# Designing a minibinder against a Treponema glyoxylase

How can a small helical protein fit a surface where greasy and aromatic side chains mingle with charges and exposed loop backbone? That is the problem posed by this site on a Treponema glyoxylase of beta-lactamase superfamily II.

Target sequence: MAQNLKIKTFVNQRAFSCNVYVCSAGECSFIVDLGYYDSEIENYLKTIPPVKFVLQTHGHFDHIMGVNAFAEKNPGVEYYCFNDEIEVITNSRKNGSILAGTFYQPKVNFKTLSEGKINLFGFDIDVIHTPGHTAGSCMFSLENEKVVFTGDTLIETSIGRTDLPTGNENDIYNSLKKIKALTFSDDTEFYFGHGAPFKYVELIKYNSFLS

Starting binder: NDEKVDKNPLVQHLPEPTRETLRQLQREYMEYKEILAELREKGDVKGYVRVRQMHLDVGDAMLAVLVAANQ

Computed backbone of the complex, before any changes:
């Protein structure tokens, strides 16, 4: 099944936003980190296979603030986050929205993930628990497509801050040890919560936390 | 740059001095983004790492301004 994964990156042109990744292959599409939803994204969705599910790497406000608008217009979509991340996503204090001047809570039910390999709508996904930025932060590795979505555990040259609710400095350094123990090909594309994607060979050169 | 601040629903209700501060930080943020693109094209790893930290510091400053304004 040699299906190429197409990834379209949307960045909210307003400040305080993450990368929204719209991914498609074959007959299905999915979204990683639905930080916003507007007519540009909506129009793009009309050109690709139906979105079947949404993956959240973590629950900070800038990664979830598109969920309600999207869900209102796109019924029947499944929403996933790591089991430990429920407390962040559902709590406007822990997701940071209150600190940012809003009271944002997703109105959808999240199905929870555990660490390990799953298949969602034909996509083989390795869920890698990488706590530290938040308690339930995870990476999604699609080994067949050579793509990794890191959320804010890794951000180009740096790692996610650990001083926000559910953050933990010891956890993020243990997560870095876990990531270093994994095997990635040099051409595996790493897609961060913020910034431009790097191939793994570049990531090692640019991110001293991984060397 | 100014449009991204002025039309942001998290920001548009804030006092004008705070919005002006955020506009200035947003301009700096975008300037660093352009420099980073050039450094990556050149393969200047050390330069990229150095400027990326400055870029992140501006982003952190913007968040701190927003949080302080909503206390």
């Amino acid at each position: 099944m040699a299906q190429n994964l197409k990834i379209k990156t949307f960045v909210n042109q307003r400040a305080f936003s993450c990368n929204v990744y719209v991914c498609s292959a074959g007959e299905c599409s999915f979204i990683v980190d639905l930080g916003y939803y507007d007519s540009e994204i909506e129009n793009y969705l009309k050109t690709i296979p139906p979105v079947k599910f949404v993956l959240q790497t973590h629950g900070h406000f800038d990664h979830i603030m598109g969920v309600n608008a999207f869900a209102e217009k796109n019924p029947g979509v499944e929403y996933y986050c790591f089991n430990d991340e429920i407390e962040v996503i559902t709590n406007s204090r822990k997701n940071g929205s209150i600190l940012a001047g809003t009271f944002y809570q997703p109105k959808v039910n999240f199905k929870t993930l555990s660490e390990g390999k799953i298949n969602l709508f034909g996509f083989d996904i390795d869920v890698i628990h990488t706590p530290g930025h938040t308690a339930g932060s995870c990476m999604f590795s699609l080994e067949n497509e050579k793509v990794v979505f890191t959320g804010d555990t890794l951000i180009e040259t740096s790692i996610g801050r650990t001083d926000l609710p559910t953050g933990n400095e010891n956890d993020i350094y243990n997560s870095l040890k876990k990531i270093k123990a994994l095997t990635f090909s040099d051409d595996t594309e790493f897609y961060f919560g913020h910034g431009a994607p790097f191939k793994y060979v570049e990531l090692i050169k640019y991110n001293s936390f991984l060397s | 740059n100014d449009e991204k601040v002025d039309k942001n629903p998290l920001v548009q209700h804030l006092p004008e001095p705070t919005r002006e501060t955020l506009r200035q930080l947003q301009r700096e943020y975008m300037e660093y983004k352009e420099i980073l693109a050039e450094l990556r094209e050149k393969g200047d790893v050390k330069g990229y790492v150095r400027v990326r930290q400055m870029h992140l510091d501006v982003g952190d400053a913007m968040l701190a301004v927003l949080v302080a304004a909503n206390q």

All structures and outcomes here come from computation, with no experimental measurement. Each design makes swaps in the incumbent, the best binder so far, and replaces it only by improving on it.

## Arginine 40 to histidine

Can histidine stand in for this helix 2 arginine? The swap is expected to hurt badly, and no reliable binding arrangement emerges. Arg40 forms a salt bridge with target Glu202, hydrogen-bonds to the Pro197 backbone and rests against Phe198. Histidine, shorter and mostly neutral, probably lacks the reach and charge required.

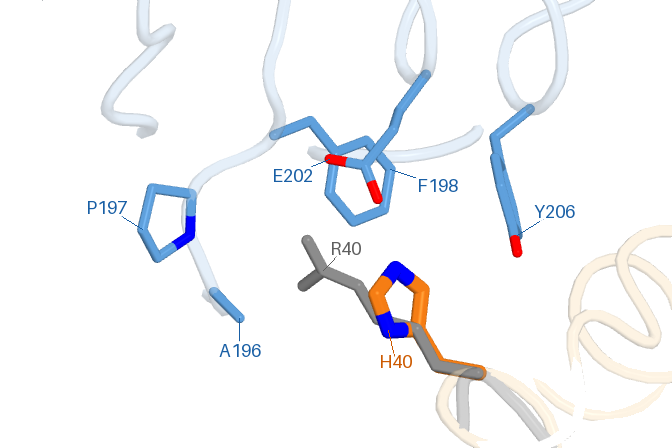
Arginine 40 to histidine, overlaid on the earlier pose near Pro197, Phe198 and Glu202, with the old side chain gray, the new one orange and target residues blue. In every panel, a dashed line is a polar contact in that particular model; the text counts only contacts that most of the models share.

## Glutamine 26 to histidine

What about histidine earlier in helix 2? It is expected to help, and this design becomes the incumbent. Gln26 only grazes target Ala15, whereas the flat ring settles against it. The binder's Lys7 also gains contact with target Arg14, and Asn8 hydrogen-bonds to that residue's backbone, suggesting a better fit along this target loop.

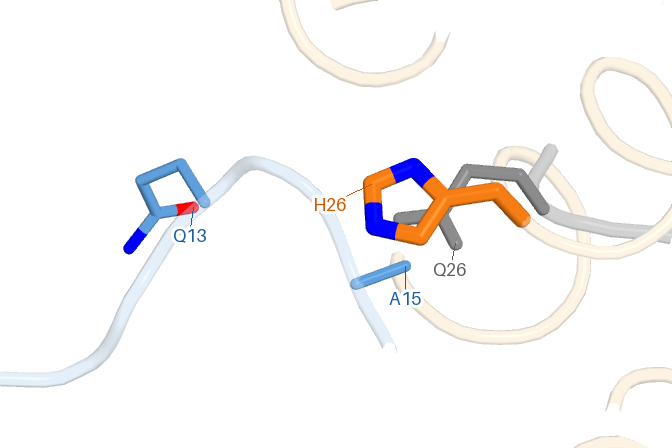
Glutamine 26 to histidine, near target Gln13 and Ala15.

## Lysine 7 to glutamate, valine 67 to isoleucine

What comes of reversing a charge in helix 1 and enlarging a side chain in helix 3? Together the swaps are expected to help, and both pass into the new incumbent. Their target partners stay the same: Arg14 for position 7, Leu99 for position 67. Glutamate may suit the positive arginine, and isoleucine may cover the leucine better, but this design cannot apportion the credit.

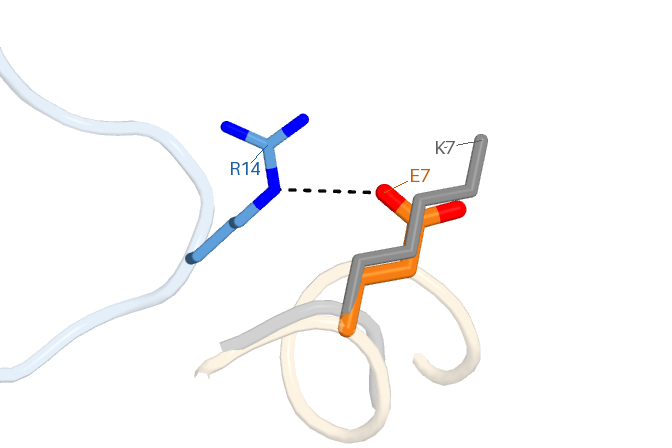
Lysine 7 to glutamate, beside target Arg14.

## Glutamate 7 to lysine

What if lysine returns while Ile67 stays? The reversal is expected to hurt, so Glu7 earns its place. Both side chains touch target Arg14. Although no salt bridge is modelled, the likely difference is that lysine puts like charges together.

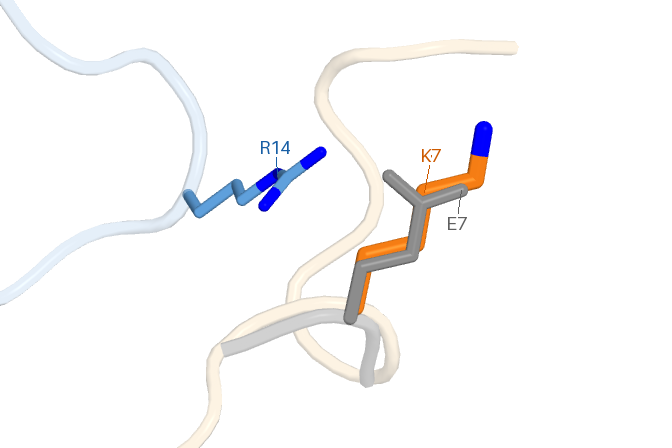
Glutamate 7 to lysine, beside target Arg14.

## Leucine 63 to phenylalanine

Does an aromatic ring matter at this helix 3 position? Little change is expected, and the incumbent stands. Both residues lie against target Phe61, apparently offering equally useful nonpolar surface.

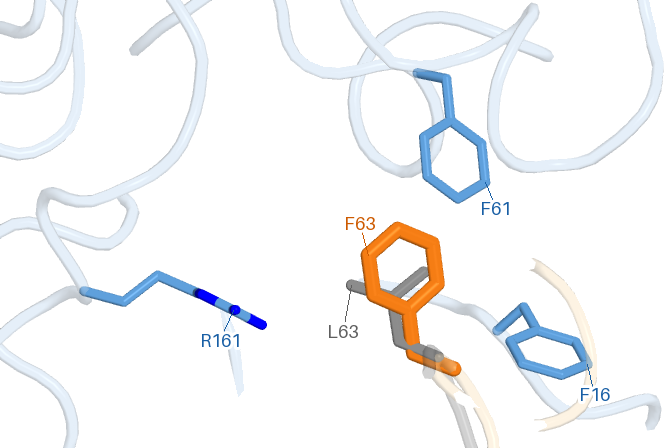
Leucine 63 to phenylalanine, near target Phe16, Phe61 and Arg161.

## Glutamine 24 to lysine

How does added positive charge fare here in helix 2? It is expected to make no real difference, so Gln24 stays. Neither side chain keeps in touch with the target, which probably explains the indifference.

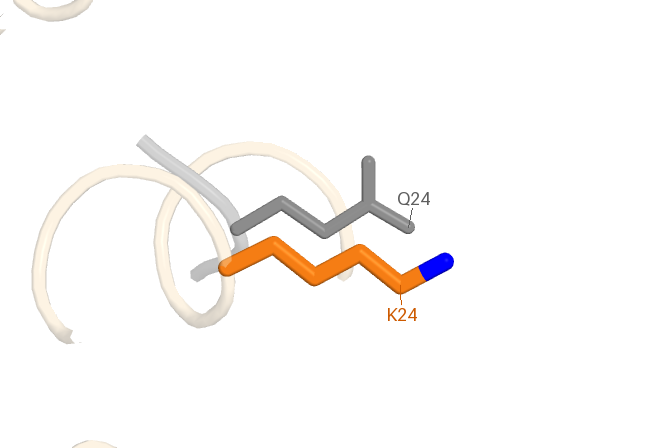
Glutamine 24 to lysine, with no target residue close enough to show.

## Glutamate 7 to lysine, asparagine 8 to serine

What happens when lysine is paired with serine in the adjoining loop? The combination is expected to hurt. Asn8 hydrogen-bonds to the backbone of target Arg14 and Ala15; the shorter serine merely brushes them, and Lys7 only skims Arg14. Binder Leu10 does gain contact with target Phe16. Since lysine alone is unfavorable, serine's share is uncertain.

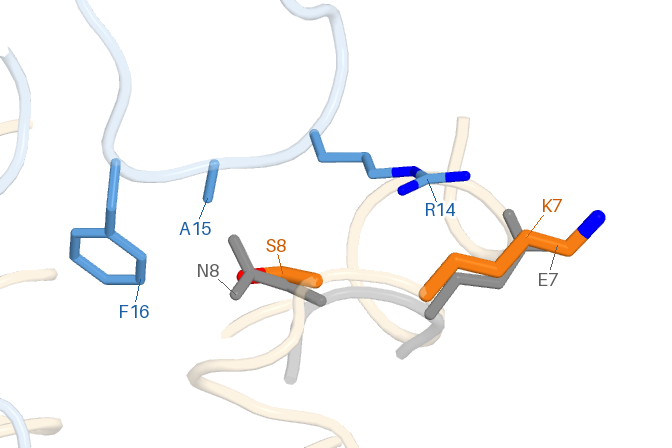
Glutamate 7 to lysine and asparagine 8 to serine, near target Arg14, Ala15 and Phe16.

## Glutamate 7 to methionine, leucine 10 to phenylalanine

How do two hydrophobic replacements in helix 1 and its loop fare? They are expected to hurt severely. Met7 lets go of target Arg14, while Phe10 trades leucine's contacts with target Phe61 and Ala100 for Met65, keeping Thr102.

Binder Leu63 gains target Phe16, but Asn8 loses its hydrogen bond to Arg14, Val11 leaves Phe16 and His26 leaves Ala15. The lost charge, the bulkier ring or both may unsettle this region.

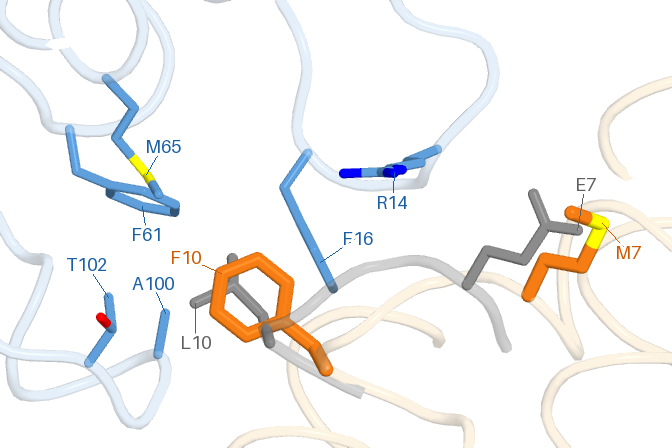
Glutamate 7 to methionine and leucine 10 to phenylalanine, near target Arg14, Phe61, Met65, Ala100 and Thr102.

## Valine 45 to phenylalanine

What does a larger side chain do at this spot in helix 3? It is expected to hurt. Phe45 keeps valine's contact with target Tyr206 and adds Lys205, but the binder's Tyr48 loses touch with Tyr206. The new ring seems to gain surface at its neighbor's expense.

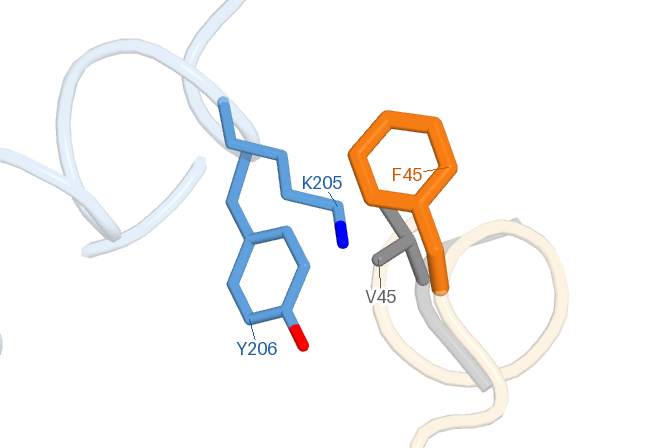
Valine 45 to phenylalanine, beside target Lys205 and Tyr206.

## Lysine 42 to alanine

Does trimming this helix 2 lysine matter? The expected effect is negligible, and the incumbent keeps Lys42. Neither residue has a lasting target contact, so the charge appears dispensable to the interface.

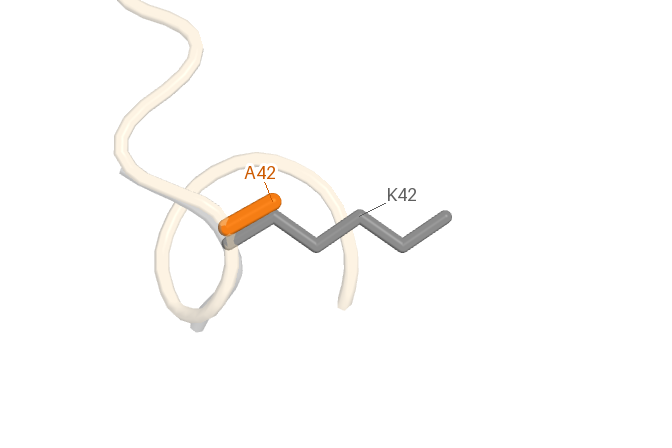
Lysine 42 to alanine, with no target residue within drawing range.

## Asparagine 70 to alanine

Can alanine serve at the end of helix 3? This swap is expected to hurt. Asn70 hydrogen-bonds to the backbone of target Ala100 and nestles against Gly101. Alanine's methyl group cannot make that bond and only grazes Leu99, Ala100 and Gly101, which plausibly explains the loss.

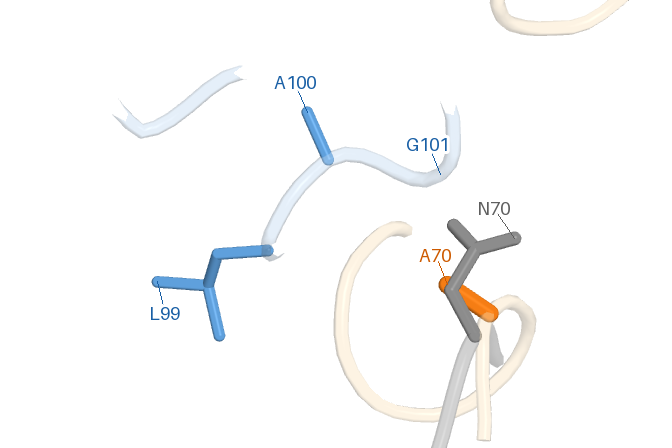
Asparagine 70 to alanine, beside target Leu99, Ala100 and Gly101.

## Glutamate 7 to lysine, leucine 63 to phenylalanine

How do these swaps behave together? The pair is expected to hurt. Phe63 now reaches target Phe16 as well as Phe61, while Lys7 has only a glancing contact with target Arg14. Judging from the single swaps, lysine is the likelier cause.

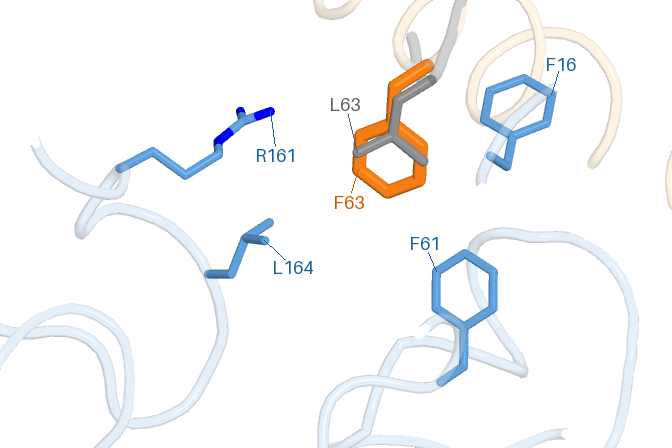
Leucine 63 to phenylalanine, near target Phe16, Phe61, Arg161 and Leu164.

## Asparagine 8 to lysine, methionine 62 to tyrosine

What follows from lysine in the loop and tyrosine in helix 3? The design is expected to hurt predicted binding greatly. Lys8 gives up asparagine's hydrogen bonds to the backbone of target Arg14 and Ala15, while Tyr62, like methionine, touches target Phe16.

The binder shifts: its His26 and Tyr29 meet Arg14 and Phe16, but its Lys4, Glu7 and Val11 part from Gln13, Arg14 and Phe16, respectively. Losing the backbone anchor could explain this, though tyrosine's bulk may contribute.

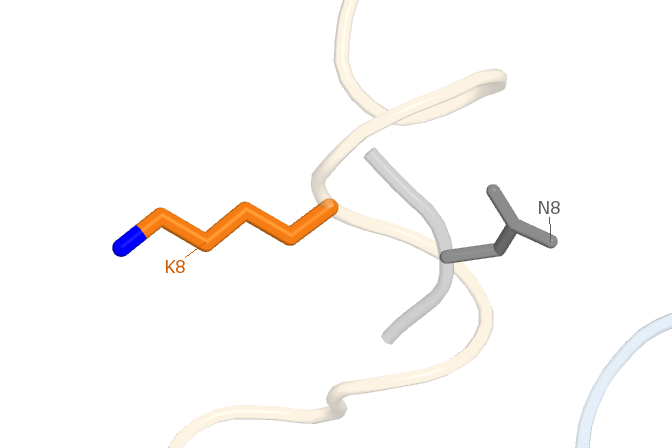
Asparagine 8 to lysine, with the old binder overlaid on the new pose and no target residue near enough to show.

## Tyrosine 48 to alanine

What if this helix 3 ring is removed? The swap is expected to hurt badly, leaving no dependable model of the complex. Tyr48 hydrogen-bonds to target Glu156 and fits against it, Thr157, Phe198 and Tyr206. Alanine presumably leaves that space empty and the acid without this partner.

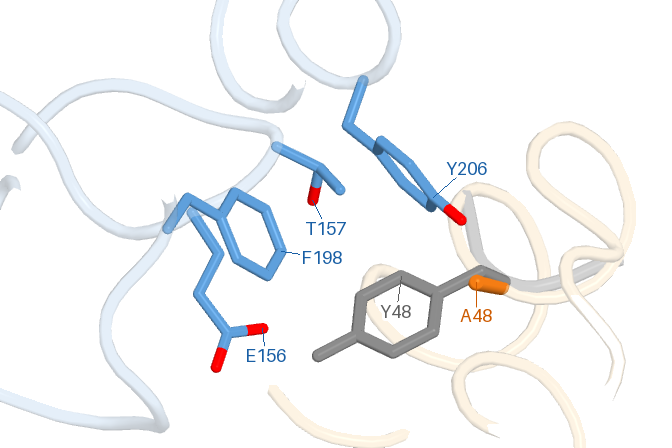
Tyrosine 48 to alanine, overlaid on the earlier pose among target Glu156, Thr157, Phe198 and Tyr206.

## Tyrosine 48 to tryptophan

Can another aromatic fill that space? Tryptophan is also expected to hurt severely, with no trustworthy placement of the binder. Its ring system is broader and lacks tyrosine's hydroxyl. Taken with alanine, this suggests that the site needs both tyrosine's shape and its hydrogen bond to target Glu156.

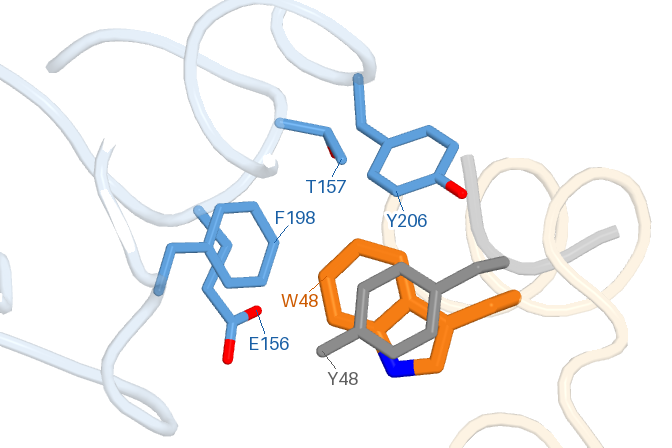
Tyrosine 48 to tryptophan, among target Glu156, Thr157, Phe198 and Tyr206.

## The resulting binder

The best design carries glutamine 26 to histidine, lysine 7 to glutamate and valine 67 to isoleucine. Its interface is confidently modelled, and it is expected to bind far better than the starting design.

Final binder: NDEKVDENPLVQHLPEPTRETLRQLHREYMEYKEILAELREKGDVKGYVRVRQMHLDVGDAMLAVLIAANQ

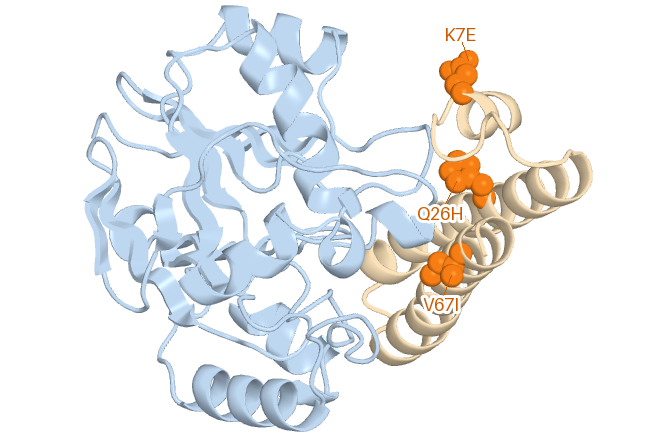
The final complex, with the target pale blue, the binder pale orange and the changed side chains as orange spheres.

## What this target wants

The predictions favor binder Arg40 reaching target Glu202 and the Pro197 backbone, and binder Tyr48 beside target Glu156, with compact Val45 leaving it room. Binder Arg52 and Asp60 form salt bridges with target Glu156 and Arg161, though neither is tested by a swap.

Along the target's Arg14 and Ala15, they favor an acid at binder position 7, histidine at 26 and, less certainly, a backbone-bonding asparagine at 8. Binder Asn70 likewise secures the target's Ala100 backbone. Nonpolar binder residues 10, 11, 62, 63, 66 and 67 cover the patch around target Phe16, Phe61 and Leu99, with leucine or phenylalanine acceptable at 63.

The swaps tried at 24 and 42 matter little. The predictions argue against lysine at 7, a bulky ring at 45, and giving up Arg40, Tyr48 or the backbone hydrogen bonds.